Client: The target is an aldolase from Zymomonas, possibly a single domain of it. Where does my 68-residue minibinder sit on it?

Target sequence: MDIHSSGHRSPHAADSSLSSAASPKTEDLFSREQATLLRFLARRNRLLATWAAEMMHLTPEEADPYTKGFVGAGFEEMDEESIISRLLGDILSANVDVEESQIRAMLDRKSIEAKRQLLGAV

Starting binder: MSERARLEAIVRRIRRLVGRAIKAAERRNGGVSDADLIAAYNELAPKLTDAEVTSLRNQINVLIDAFD

Structure prediction before any mutation:
Amino acid sequence: MDIHSSGHRSPHAADSSLSSAASPKTEDLFSREQATLLRFLARRNRLLATWAAEMMHLTPEEADPYTKGFVGAGFEEMDEESIISRLLGDILSANVDVEESQIRAMLDRKSIEAKRQLLGAV
Amino acid sequence: MSERARLEAIVRRIRRLVGRAIKAAERRNGGVSDADLIAAYNELAPKLTDAEVTSLRNQINVLIDAFD
């Protein structure tokens, strides 16, 4: 989901035929919905990658590109199982003991935290 | 196809293009920077329709915001 908005859809939106190629309210509402979803996923994944970077004892110079790469890759692959599998591989490759259940629990915690950061008390 | 379905298809297509561009940047540079995101926008935008560019700009902005 994501954005560059223009549009709307009020009670008279059906009659705005001159702008029908881009119904302004429908595009605007859709764009806000998509941006909200993408912001949540990007925020959750940034928090998750930050935790993983700490687990792997990355320096700030190492953590920054890792975190950005992780968030960006999540745009293409957004399902939770793929995210968990990647984190498991990354952390184990750094010779840090971790279990899939720990990563799954952290994903849940970061999901809640991301919602709180973006939408207030959720 | 409904207008919502068309918009969803655009967003999905652009998300895949952005993801591929980011993977390419990661391979070249060992990581992804804001400059890499801007470069991806500049490379892709001329090849896209106005609606696709709108989606691209929105998605790049989401990523930049997430990186601060």

Consultant: On a mostly helical surface. Binder helix 1 runs from target Phe30 to Gly72 and Glu76, while helix 3 lies against target Leu38, Val71 and Phe75. All the complexes are models, so every binding outcome is a prediction rather than a measurement. Each step is compared with the parent, the best design so far.

Client: What does Arg4→Ile + Phe67→Trp do?

Consultant: Predicted affinity decreases sharply. In the parent, binder Arg4 rests on target Phe30 and forms a salt bridge with Glu33, while binder Phe67 lies against target Lys68 and Val71. The variant cannot be placed reliably. Losing the charge or enlarging the ring could be responsible.

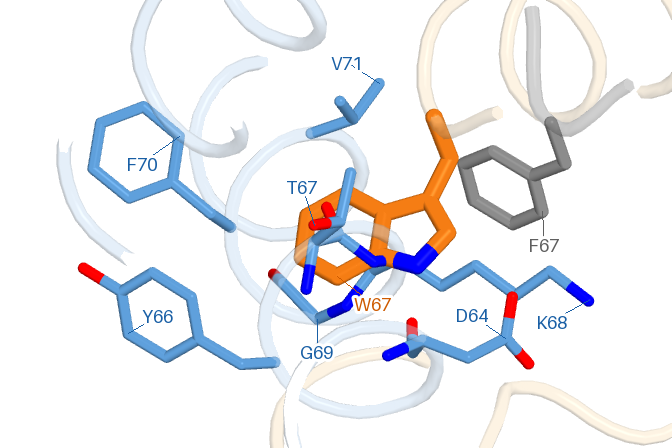
Phe67→Trp overlaid on the parent's pose, with the old side chain gray, the new one orange, and target residues including Lys68 and Val71 blue. Throughout, dashed lines are the polar contacts of just the one model drawn; a bond that most other predictions lack is treated as absent in the text.

Client: And Glu3→Ala + Phe67→Arg?

Consultant: That pair is far inferior by the score, with no dependable binding arrangement. Alanine removes a negative charge near target Glu27, which seems harmless. Arginine brings a positive charge toward target Lys68 and nonpolar Val71, making it the likelier cause, though the edits are not separated.

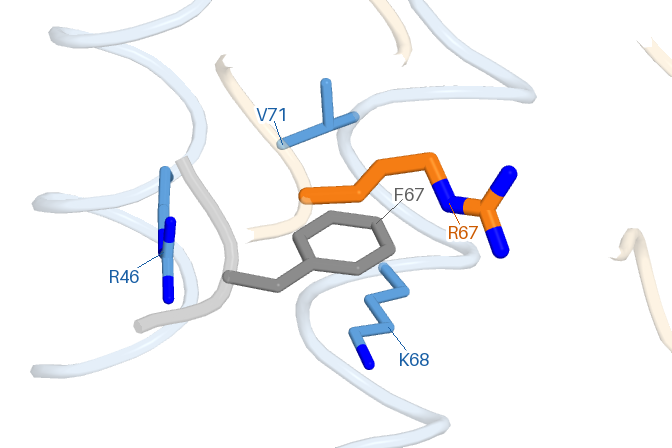
Phe67→Arg with target Arg46, Lys68 and Val71.

Client: How about Arg15→Gly + Ile22→Val?

Consultant: Predicted affinity is much higher, and this becomes the parent. Binder Arg15 lay against target Phe75 and Met78 and hydrogen-bonded to the Phe75 backbone; glycine only grazes that patch. Binder Val22 meets target Gly69 as well as Gly72, which isoleucine already touched. The binder shifts, bringing its Arg16 against target Glu76, its Arg20 into a salt bridge with that glutamate, and its Lys23 onto target Ala73. Smaller side chains may let helix 1 settle better, but this step credits neither edit alone.

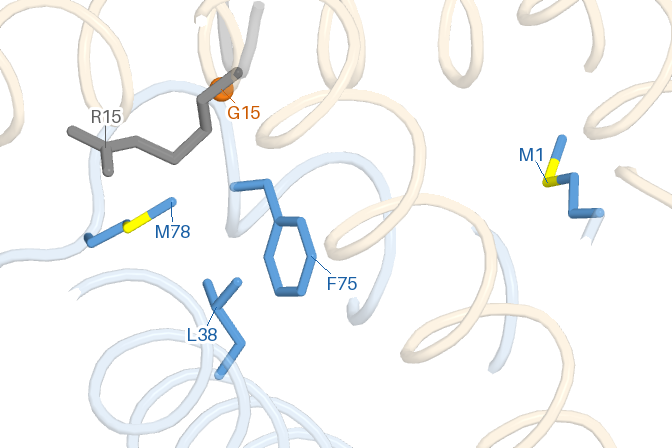
Arg15→Gly with target Leu38, Phe75 and Met78.

Client: What comes of Asn61→Ile + Phe67→Leu?

Consultant: It is expected to hurt greatly, and the model finds no convincing placement. Binder Asn61 had no lasting target contact, so suspicion falls on position 67. Leucine is hydrophobic but may not replace a flat ring against target Lys68 and Val71. An effect of binder Ile61 remains possible.

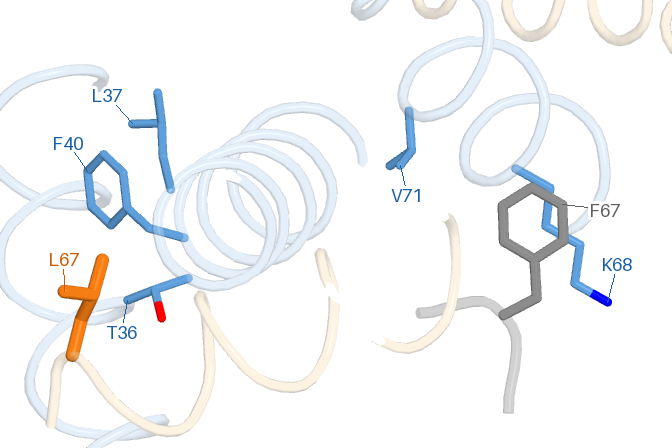
Phe67→Leu overlaid on the parent's pose, near target Lys68 and Val71.

Client: What about Glu3→Gln + Tyr41→Phe?

Consultant: Predicted affinity is lower. Binder Glu3 brushed target Thr26, and glutamine brushes Glu27 too. Binder position 41, in helix 2, makes no regular target contact with either ring. Elsewhere, binder Val22, Lys23 and Leu63 lose contact with target Gly69, Ala73 and Gly72, respectively. The contacts at the edited positions do not explain why.

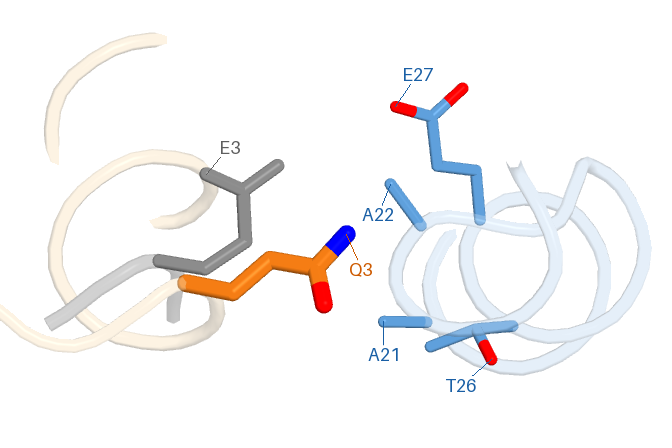
Glu3→Gln with target Thr26 and Glu27.

Client: How does Leu7→Pro fare?

Consultant: By the score, it is far inferior. Binder Leu7 lay against target Glu27 and Phe30, and proline keeps only Phe30. The binder moves, and although its Val11 reaches target Met78, its Arg4 and Glu8 leave target Phe30, and the salt bridge to target Glu33 breaks. Proline lacks the backbone hydrogen a helix needs, so it probably distorts the start of helix 1.

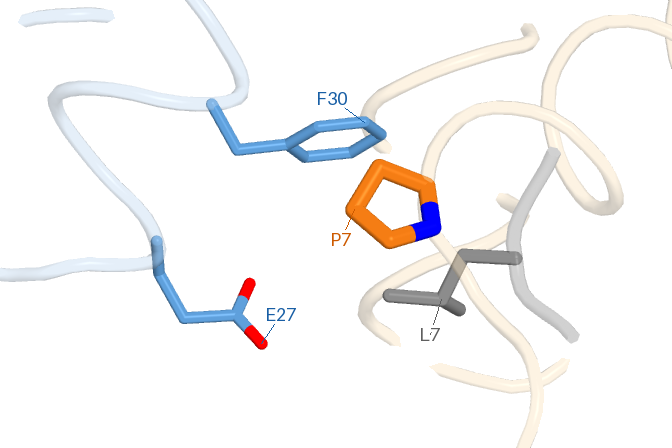
Leu7→Pro with target Glu27 and Phe30.

Client: And Val22→Ile on its own?

Consultant: Predicted affinity decreases steeply, and no trustworthy complex emerges. Binder Val22 sat against target Gly69 and Gly72, where the surface is essentially backbone and an extra carbon may be hard to fit. Isoleucine did dock in the starting design, alongside binder Arg15, so this reversal shows that valine matters with Gly15 present.

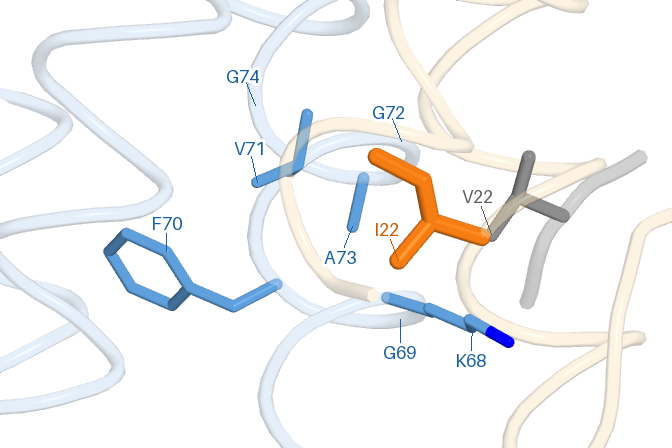
Val22→Ile overlaid on the parent's pose, beside target Gly69 and Gly72.

Client: What happens with Asn58→Gln?

Consultant: This edit is expected to hurt a great deal. Binder Asn58, in helix 3, hydrogen-bonded to both the side chain and backbone of target Ser31. Glutamine loses the backbone bond, and the binder shifts, parting its Leu7, Val11 and Glu26 from target Glu27, Phe30 and Gly69, respectively. The amide group is the same, so its reach seems to be what matters.

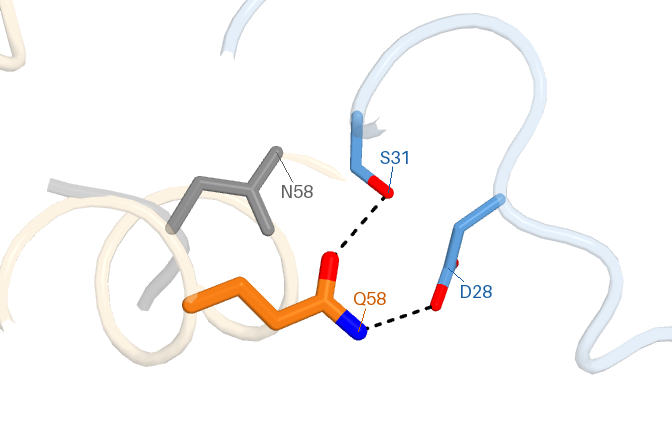
Asn58→Gln near target Asp28 and Ser31, with the parent overlaid on the variant's pose.

Client: What does Phe67→Glu give?

Consultant: Much lower predicted affinity, without a credible docking position. Glutamate might in principle pair with target Lys68, but the ring it replaces lay against both that lysine and target Val71. This single edit suggests that the patch needs nonpolar contact, which lysine's long carbon chain can also make, more than an opposite charge.

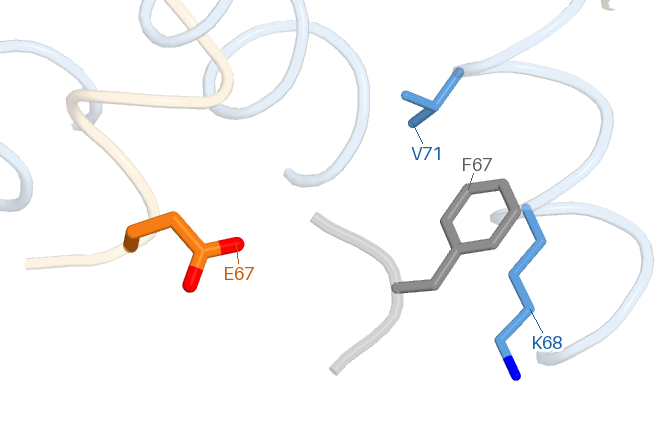
Phe67→Glu overlaid on the parent's pose, with target Lys68 and Val71.

Client: And Gln59→Arg?

Consultant: The variant is far inferior by the score, and its placement is uncertain. Binder Gln59, in helix 3, nestled against target Leu38 and Phe75. A longer, charged side chain is probably difficult to accommodate beside those hydrophobic residues.

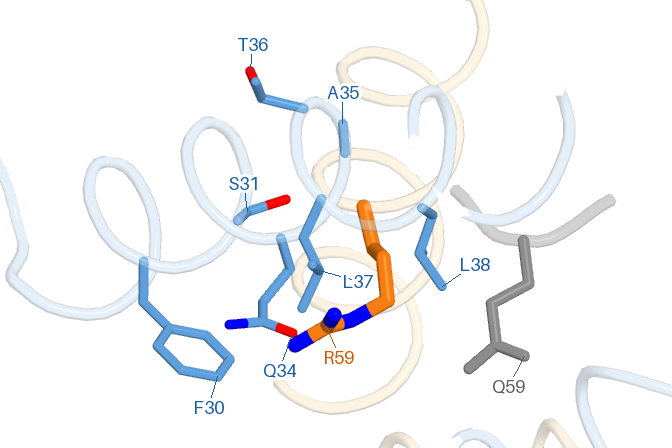
Gln59→Arg overlaid on the parent's pose, near target Gln34, Ala35 and Leu38.

Client: How does Arg4→Trp + Thr54→Asn compare?

Consultant: Predicted affinity decreases. Binder Trp4 spreads over target Thr26, Phe30 and Glu33 but gives up arginine's salt bridge to Glu33. Binder Asn54 hydrogen-bonds to target Ser31, which threonine only skimmed. The lost charge pair may outweigh these gains, although either edit could be at fault.

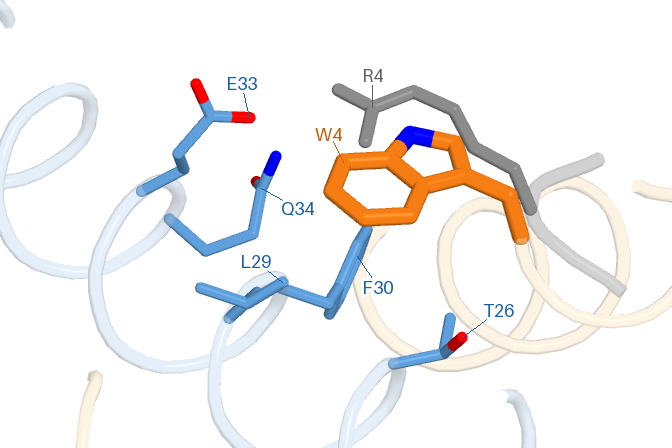
Arg4→Trp with target Thr26, Phe30 and Glu33.

Client: What about Glu26→Val?

Consultant: It is superior by the score and becomes the parent, keeping binder Gly15 and Val22. Glutamate lay against target Gly69, whereas valine only lightly meets Gly69 and Pro65. As the binder shifts, its loop residue Val32 gains a backbone hydrogen bond to target Lys68. Binder Val22 leaves target Gly69, and binder Lys23 moves away from target Ala73 and from the like charge of target Arg86. The benefit may come from the new bond and reduced repulsion more than from valine's own contacts.

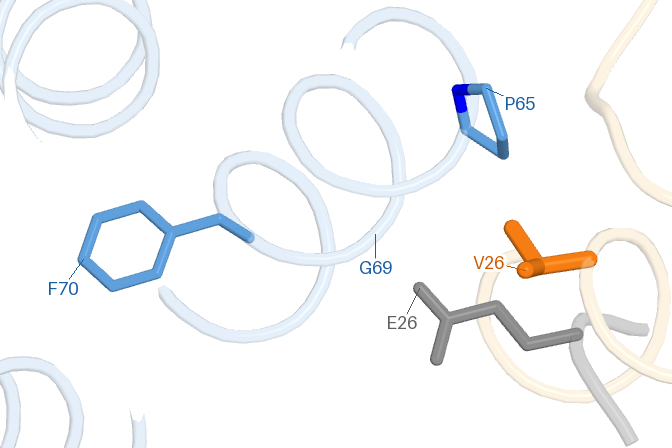
Glu26→Val with target Pro65, Gly69 and Phe70.

Client: What is the effect of Glu3→Phe?

Consultant: Predicted affinity is about the same, so the parent stays. Binder Glu3 sat near the like charge of target Glu27, while phenylalanine rests on target Phe30 and Glu33. In the shifted complex, binder Leu7 gains target Gln34, but binder Glu8 and Val11 lose target Phe30. The gains and losses appear to cancel.

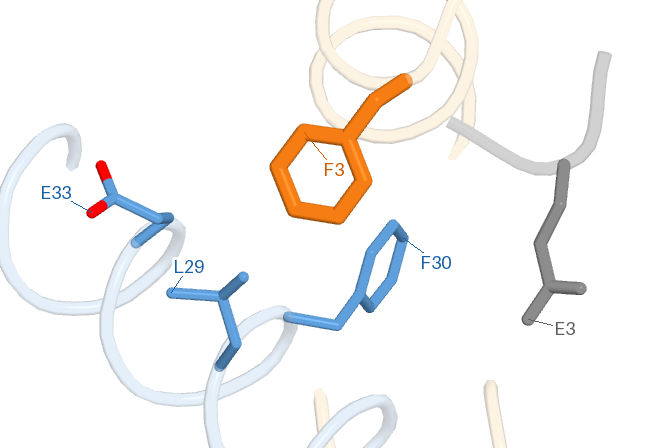
Glu3→Phe near target Leu29, Phe30 and Glu33, with the parent overlaid on the variant's pose.

Client: And Val18→Leu?

Consultant: That is expected to hurt. Binder Val18 grazed target Phe75, and leucine, though larger, finds no consistent contact. Binder Glu3 picks up target Ala22, and binder Asn58 meets target Ala35 but loses a hydrogen bond to target Ser31. That loss could explain the result, although the link to helix 1 is indirect.

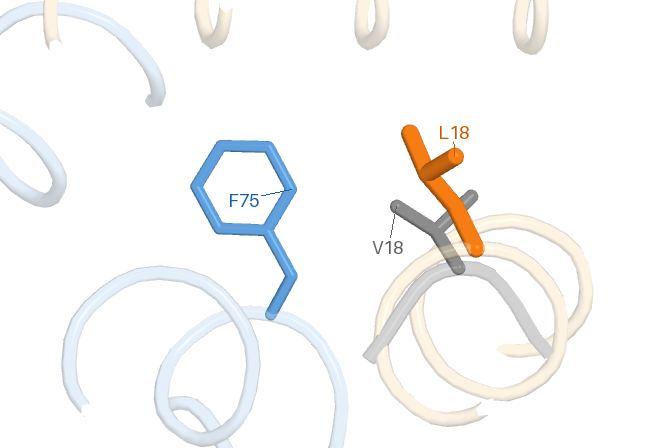
Val18→Leu with target Phe75.

Client: How about Gln59→His?

Consultant: The two are roughly level by the score, and glutamine is kept. Histidine lies against target Leu38 and Phe75 just as glutamine did, though binder Val62 loses touch with target Phe75. Being shorter than arginine and mostly uncharged may be why it is tolerated.

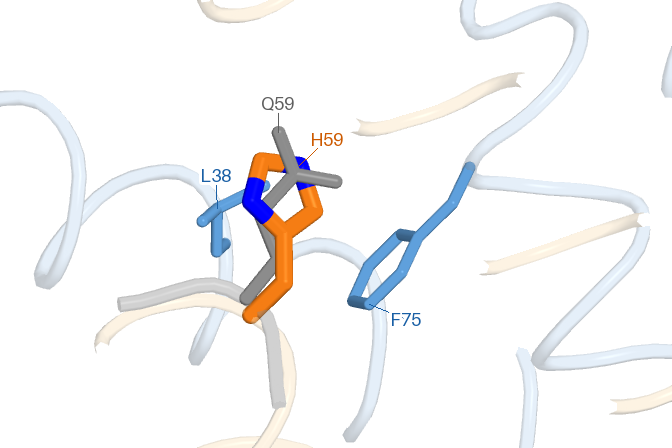
Gln59→His with target Leu38 and Phe75.

Client: What does Val22→Leu + Gly30→Tyr do?

Consultant: Predicted affinity is far lower, and the binder has no well-defined placement. Binder Val22 sat on target Gly72, and binder Gly30, in the loop, just reached target Pro65. Leucine may crowd the target backbone, as isoleucine seemed to, but tyrosine could also disturb the loop.

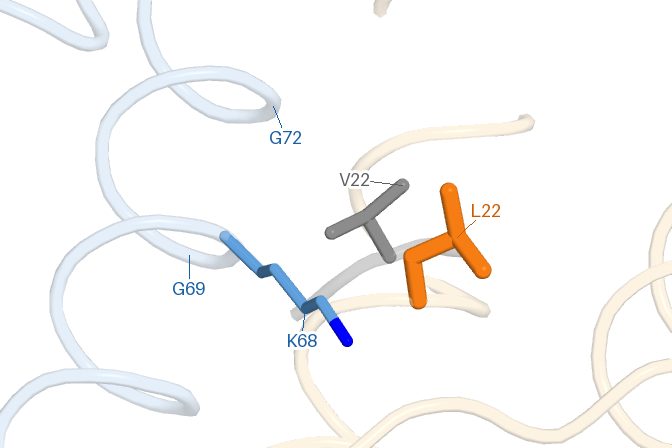
Val22→Leu overlaid on the parent's pose, beside target Lys68, Gly69 and Gly72.

Client: Which design comes out best overall?

Consultant: The one carrying Arg15→Gly + Ile22→Val + Glu26→Val. Its predicted affinity is much higher than the starting design's, and its interface is modeled with confidence.

Its sequence: MSERARLEAIVRRIGRLVGRAVKAAVRRNGGVSDADLIAAYNELAPKLTDAEVTSLRNQINVLIDAFD

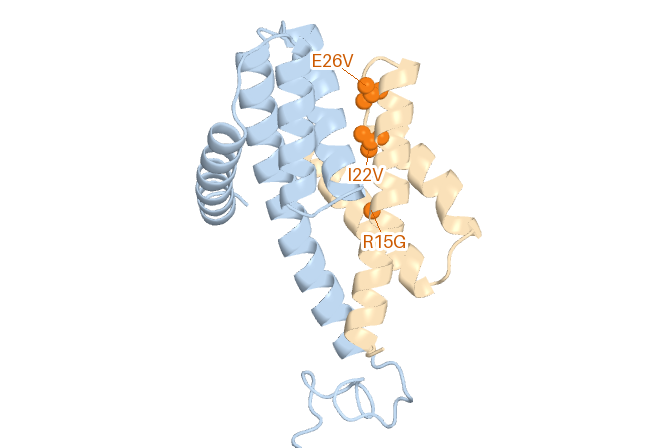
The whole final complex, with the target pale blue, the binder pale orange, and the side chains changed by Arg15→Gly + Ile22→Val + Glu26→Val as orange spheres.

Client: So what does this target want from a binder?

Consultant: On binder helix 3, the predictions favor phenylalanine at 67 against target Lys68 and Val71, asparagine at 58 to hydrogen-bond with target Ser31, and glutamine or histidine at 59 against target Leu38 and Phe75. Binder Val62 and Leu63 extend that hydrophobic contact, and the binder's Ala66 backbone bonds to target Arg46, though these positions are untested.

On binder helix 1, they favor Arg4 paired with target Glu33, and an unbroken helix holding binder Leu7, Glu8 and Val11 around target Phe30. Further along, they favor compact side chains: valine at 22 over target Gly72, in the company of glycine at 15, and valine at 26. That arrangement has binder Lys23 paired with target Glu76 and binder Val32 bonded to target Lys68.

The predictions argue against proline at binder position 7, longer side chains at 18, 22 or 58, arginine at 59 and glutamate at 67. Other replacements for binder Phe67 also fare poorly, though only paired edits speak to them.